Nanobody designs against an SCP2 domain-containing protein from Sulfolobaceae

Target sequence: MSLKDKLRELFESIDMKSLEDLPKKGLKIGINFGNDHITVFLDRSKTSIVENKLDNLDNEIITDEESLNQLLEGKVSLIDLIMQGKLYISGKLSNLLKLVNVFKAKSISLGFEGSSLYDVLKAVFEGICNKNEEILRQIRNFNATFQFSDFEGSVCCLIIDRGKFIVKDGKCEGKPTASISAEREVWNKIFNGEESVGTVAMNGEAKIEGNLIQAFKLKTIIDKIF

Starting nanobody, numbered sequentially rather than by an antibody scheme: EVQLQASGGGLVQAGGSLRLSCAASGSFSRIISSAWYRQSPGKERELVAKSYSGSTEYADSVKGRFTISNDAAKNTVDLQMNSLKPEDTAVYYCNAVFIVYRGGQYVPEDVWGQGTQVTVSS

All structures and changes in binding described here are computed predictions that no experiment has checked.

1. What do Arg30Lys, Ser53Glu and Gln105Arg do to the starting nanobody? Together they are predicted to be very harmful. In the parent, binder Arg30 forms a salt bridge with target Glu60, and binder Gln105 hydrogen-bonds to the backbone of target Gln84. The design cannot be placed reliably, so the cause stays open.

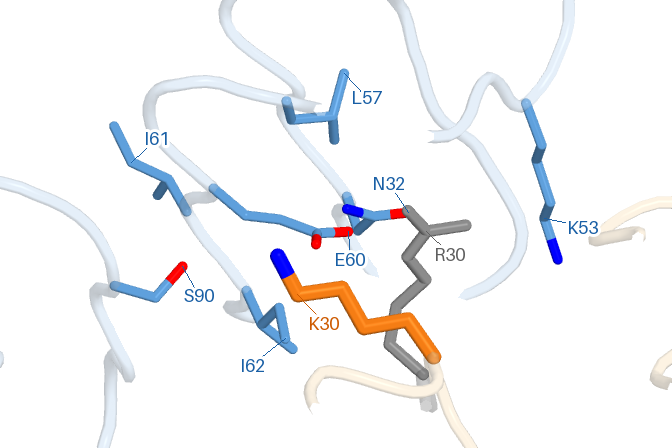
Arg30Lys overlaid on the parent's pose near target Glu60 and Ile62, with the old side chain gray, the new one orange and target residues blue. Each close-up shows one of several predicted models, with close polar atoms joined by dashes; the description keeps to bonds found in a majority of the models.

2. How does Pro108Val in CDR3 fare? Predicted affinity decreases. Valine still touches target Lys131, but the nanobody shifts: its Ile32 leaves target Tyr88, and its Lys50 trades target Glu134 for Glu133. Proline's rigidity may help position the loop.

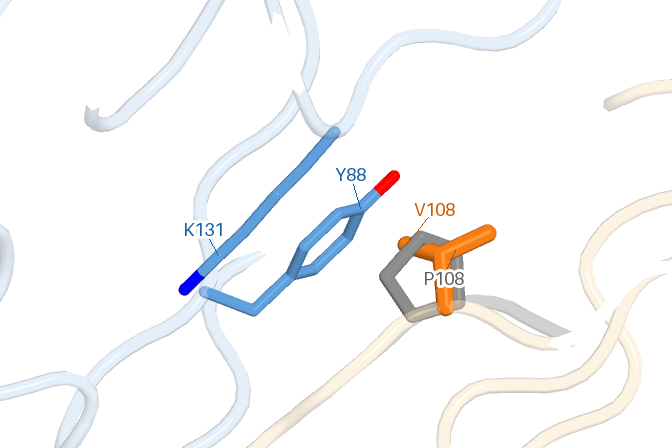
Pro108Val with target Tyr88 and Lys131.

3. What follows from Arg30Tyr with Gln105Ser? The pair is expected to hurt badly. Tyrosine lacks the charge to pair with target Glu60, and serine has less reach toward target Gln84, but no dependable binding mode emerges to test either explanation.

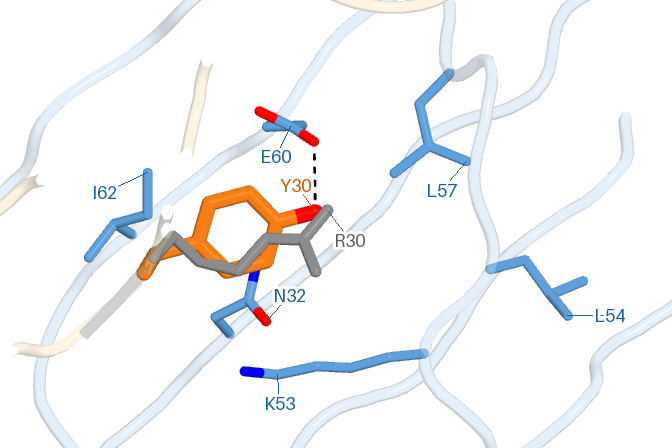
Arg30Tyr with target Asn32, Glu60 and Ile62.

4. What is the effect of Tyr52Asp in CDR2? It is predicted to be harmless, though no improvement, and the parent stays. A ring resting against target Glu134 becomes a like charge beside it, and binder Lys50 loses its salt bridge there. The contacts do not explain this tolerance.

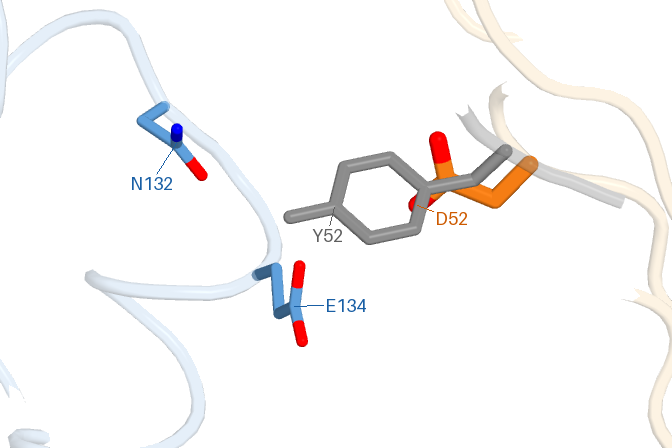
Tyr52Asp with target Asn132 and Glu134.

5. How do Tyr106Trp and Pro108Lys compare with the parent? The design is far inferior by the score and has no trustworthy placement. Binder Tyr106 lies against target Ile62, Thr63 and Lys86, where tryptophan may be too bulky. The new lysine could also repel target Lys131.

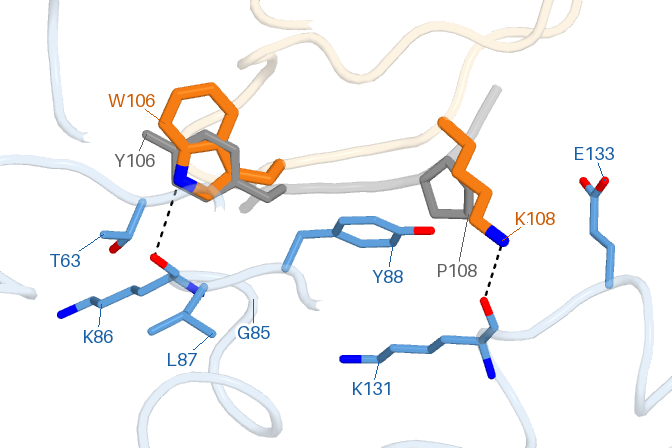
Tyr106Trp and Pro108Lys with target Thr63, Lys86 and Lys131.

6. What happens with Gly54Leu, Gln105Thr and Pro108Asp? Predicted affinity decreases sharply. In the parent, these positions respectively graze target Asn56 and Leu57, bond to the target Gln84 backbone, and touch target Lys131. The new complex is too uncertain to single out a mutation.

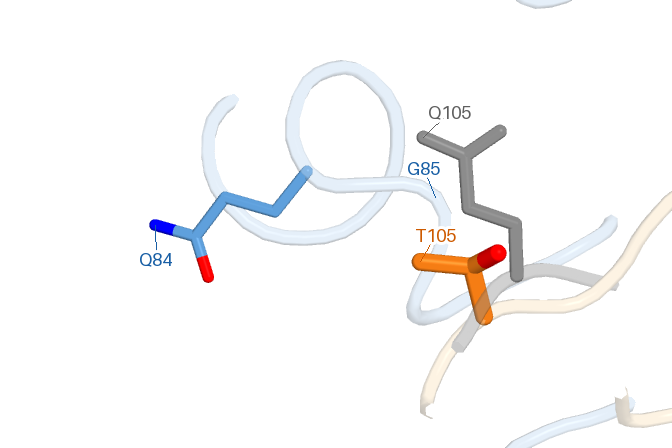
Gln105Thr with target Gln84 and Gly85.

7. Where do Arg30Tyr, Ser53Thr and Val97Leu lead? The combination is expected to hurt. Binder Thr53 gains a hydrogen bond to target Ser90, and binder Leu97 stays against target Glu133. However, binder Tyr30 loses arginine's salt bridge to target Glu60 and its bond to the target Leu54 backbone, which may outweigh the gain.

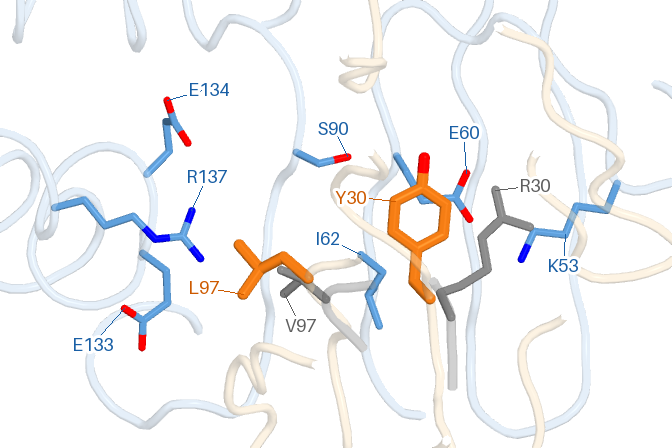
Arg30Tyr and Val97Leu with target Glu60, Ile62 and Glu133.

8. What comes of Arg30Leu and Ile32Val in CDR1? They are predicted to be strongly harmful. The nanobody docks differently, with Val32 still on target Tyr88 but Leu30 moved from target Glu60 to Thr63, Leu87 and Tyr88. Losing the charged anchor may contribute.

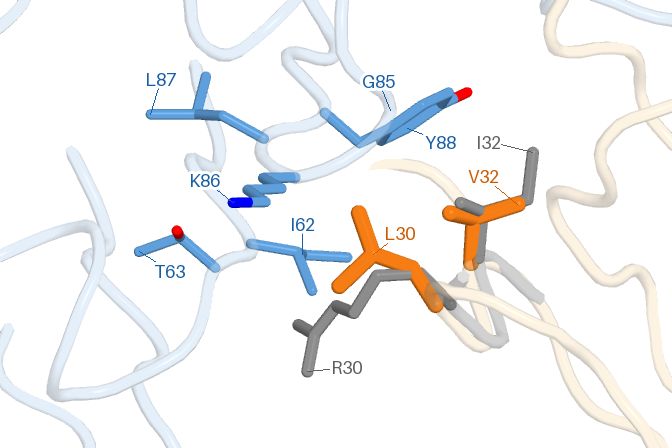
Arg30Leu and Ile32Val near target Leu87 and Tyr88, with the parent overlaid on the new pose.

9. How do Ser51Asp, Ser53Arg and Val97Ile perform? Predicted affinity is essentially unchanged, so the parent is retained. Binder Arg53 bonds to target Ser90 and the backbone of target Leu57 and Asp58. Binder Asp51 finds no lasting partner, and binder Ile97 keeps valine's contact with target Glu133. Added hydrogen bonds evidently need not bring a net gain.

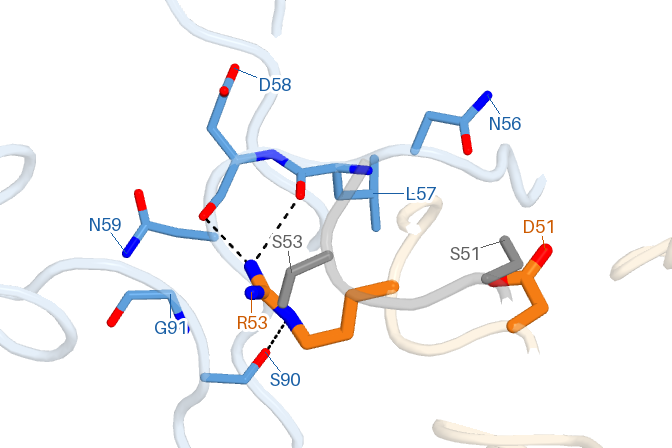
Ser53Arg and Ser51Asp with target Leu57, Asp58 and Ser90.

10. What does Tyr106Asn do alone? It is expected to hurt severely, and no credible complex results. Small, polar asparagine probably cannot replace the ring's broad contact with target Ile62, Thr63 and Lys86.

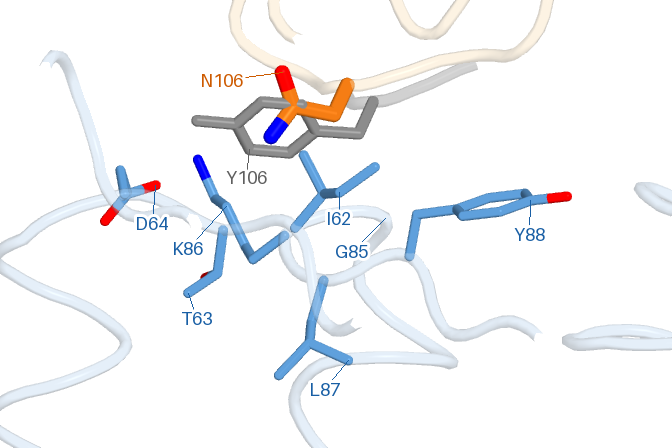
Tyr106Asn overlaid on the parent's pose beside target Ile62, Thr63 and Lys86.

11. What does Tyr106Phe do alone? It is predicted to be helpful, and this design becomes the parent. Phenylalanine gives up the hydrogen bonds to the backbone of target Thr63 and Asp64, yet keeps the ring contacts and the backbone pairing with target Gly85. Binder Asp110 also gains a salt bridge to target Arg137. The ring seems to matter more than the hydroxyl, which may not repay the cost of shedding water.

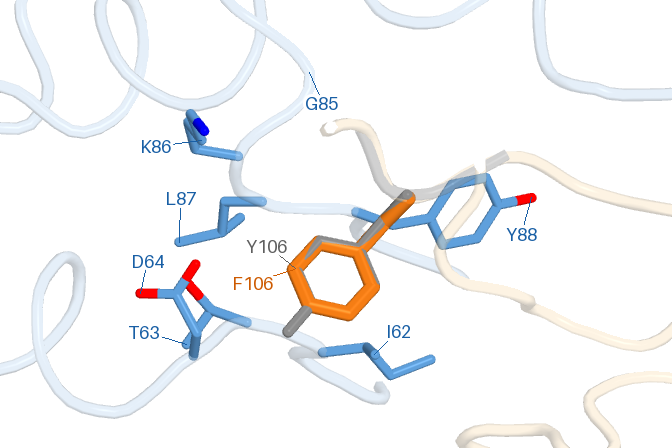
Tyr106Phe with target Ile62, Thr63, Asp64 and Lys86.

12. How does Arg30Phe affect the new parent? The design is inferior by the score. The ring still meets target Glu60 and Ile62, but the salt bridge and the bond to the target Leu54 backbone disappear, probably without enough compensation.

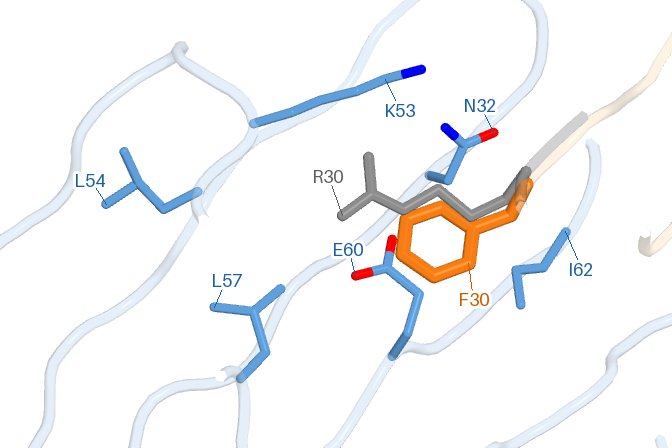
Arg30Phe with target Leu54, Glu60 and Ile62.

13. What about Arg30Phe together with Ile32Gln and Gly104Asp? Predicted affinity increases, and all three are carried forward. Binder Phe30 now also reaches target Ser90. Where isoleucine only leaned on target Tyr88, binder Gln32 hydrogen-bonds to it and to the backbone of target Lys131 and Glu133. Binder Asp104 adds a salt bridge to glycine's backbone bond with target Lys86, which binder Tyr101 now engages too. Since Arg30Phe alone is unfavorable, the gain probably depends on one or both of its companions.

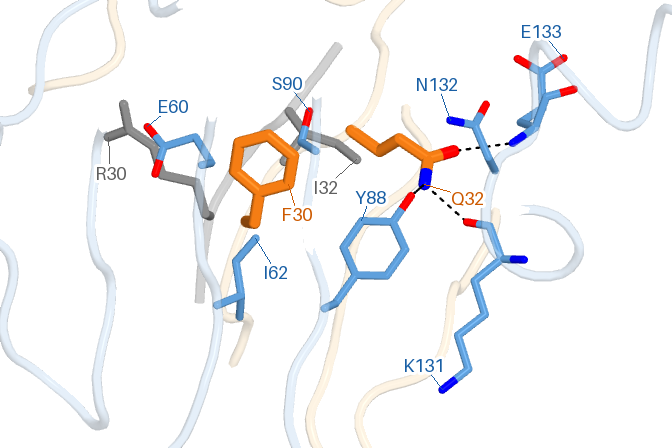
Arg30Phe and Ile32Gln with target Glu60, Ile62, Tyr88 and Glu133.

14. What results from Ser33Glu, Asp104Ser and Gln105Arg? The design is much inferior by the score. Binder Glu33, replacing a serine with no stable contact, pairs with target Arg137 but sits near target Glu134. Binder Ser104 loses the salt bridge to target Lys86, and binder Arg105 brings positive charge near target Lys131. Poorer charge matching is a plausible cause.

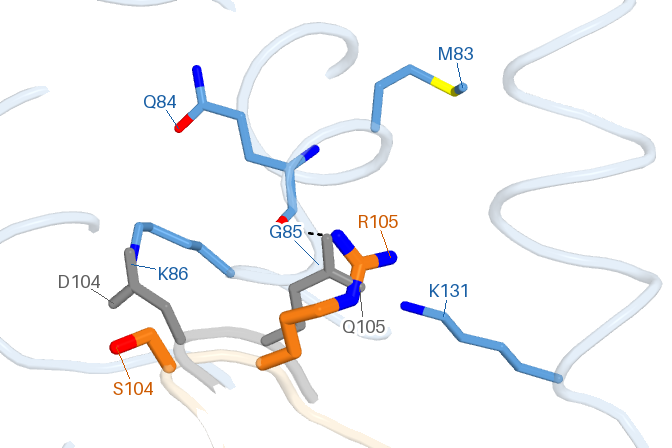
Gln105Arg and Asp104Ser with target Gln84, Lys86 and Lys131.

15. What does Lys50Ile in CDR2 change? It is predicted to be harmful. Isoleucine removes a like charge near target Arg137 but only brushes that residue and target Glu134. Lysine, which pairs with that glutamate in some models, may suit this charged helix better.

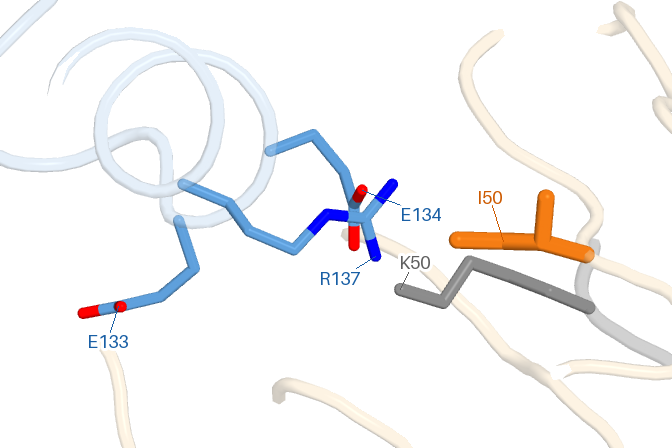
Lys50Ile with target Glu133, Glu134 and Arg137.

16. How do Ser29Asn and Ser53Glu fare? They are expected to help, and both join the parent. Neither serine had a firm contact. Binder Asn29 now rests on target Ile62 and bonds through its backbone to target Asn32, while binder Glu53 hydrogen-bonds to target Ser90 and the target Gly91 backbone. Either could supply the gain. Ser53Glu also appears in design 1, so it cannot alone have settled both outcomes.

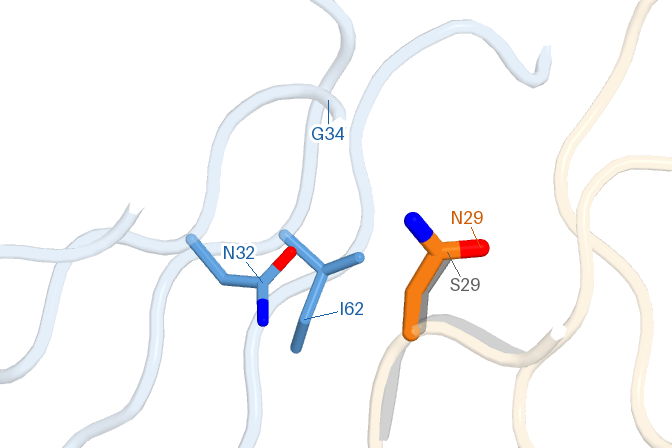
Ser29Asn with target Asn32, Gly34 and Ile62.

17. What is the effect of Gln32Tyr with Glu53Asn? Predicted affinity decreases greatly, and the nanobody's position becomes uncertain. Tyrosine probably cannot reproduce glutamine's bonds around target Tyr88, and the shorter asparagine may not reach target Ser90 and Gly91. Their effects cannot be separated.

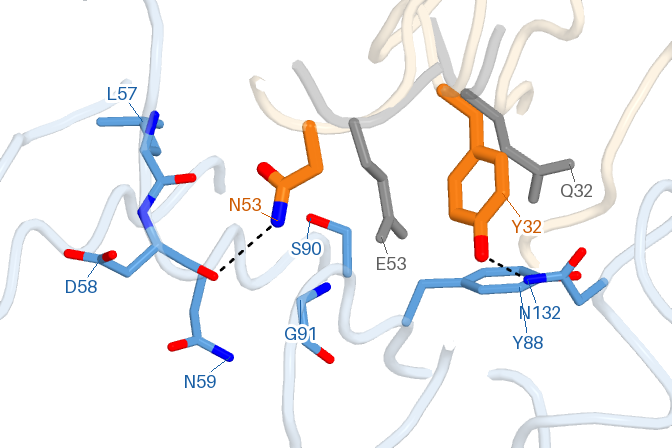
Gln32Tyr and Glu53Asn with target Tyr88, Ser90, Gly91 and Asn132.

Design 16 is the best overall, far superior to the start by the score and with a confidently modelled interface. It carries Ser29Asn, Arg30Phe, Ile32Gln, Ser53Glu, Gly104Asp and Tyr106Phe.

Final sequence: EVQLQASGGGLVQAGGSLRLSCAASGSFNFIQSSAWYRQSPGKERELVAKSYEGSTEYADSVKGRFTISNDAAKNTVDLQMNSLKPEDTAVYYCNAVFIVYRGDQFVPEDVWGQGTQVTVSS

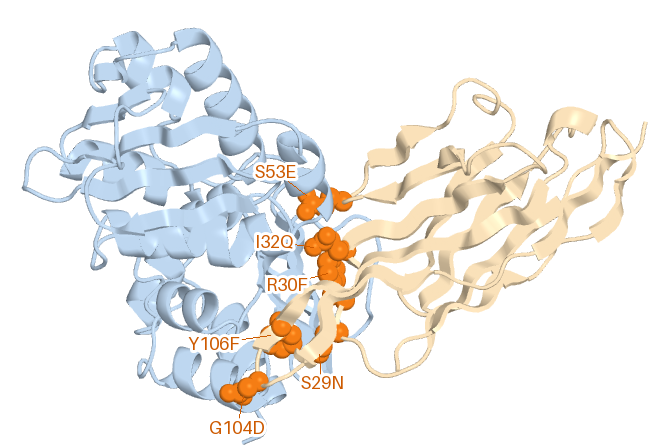
The whole final complex, with the target pale blue, the binder pale orange and side chains that differ from the start as orange spheres.

The predictions favor phenylalanine at binder position 106, against target Ile62, Thr63, Asp64 and Lys86. On single-mutation evidence, they also favor keeping binder Pro108 beside target Lys131 and binder Lys50 near target Glu134. Evidence from combinations supports polar partners around these: Gln32 for target Tyr88 and the nearby backbone, Asp104 for target Lys86, Glu53 for target Ser90 and Gly91, and Asn29 beside target Asn32 and Ile62. Binder position 30, facing target Glu60, does better with arginine when changed alone, and phenylalanine comes out ahead only alongside Gln32 and Asp104.

The predictions argue against a small polar residue at binder position 106 and, less firmly, against bulky rings at 32 or added positive charge near target Lys131. Every design that replaces binder Gln105 fares much worse, although that position is never changed alone.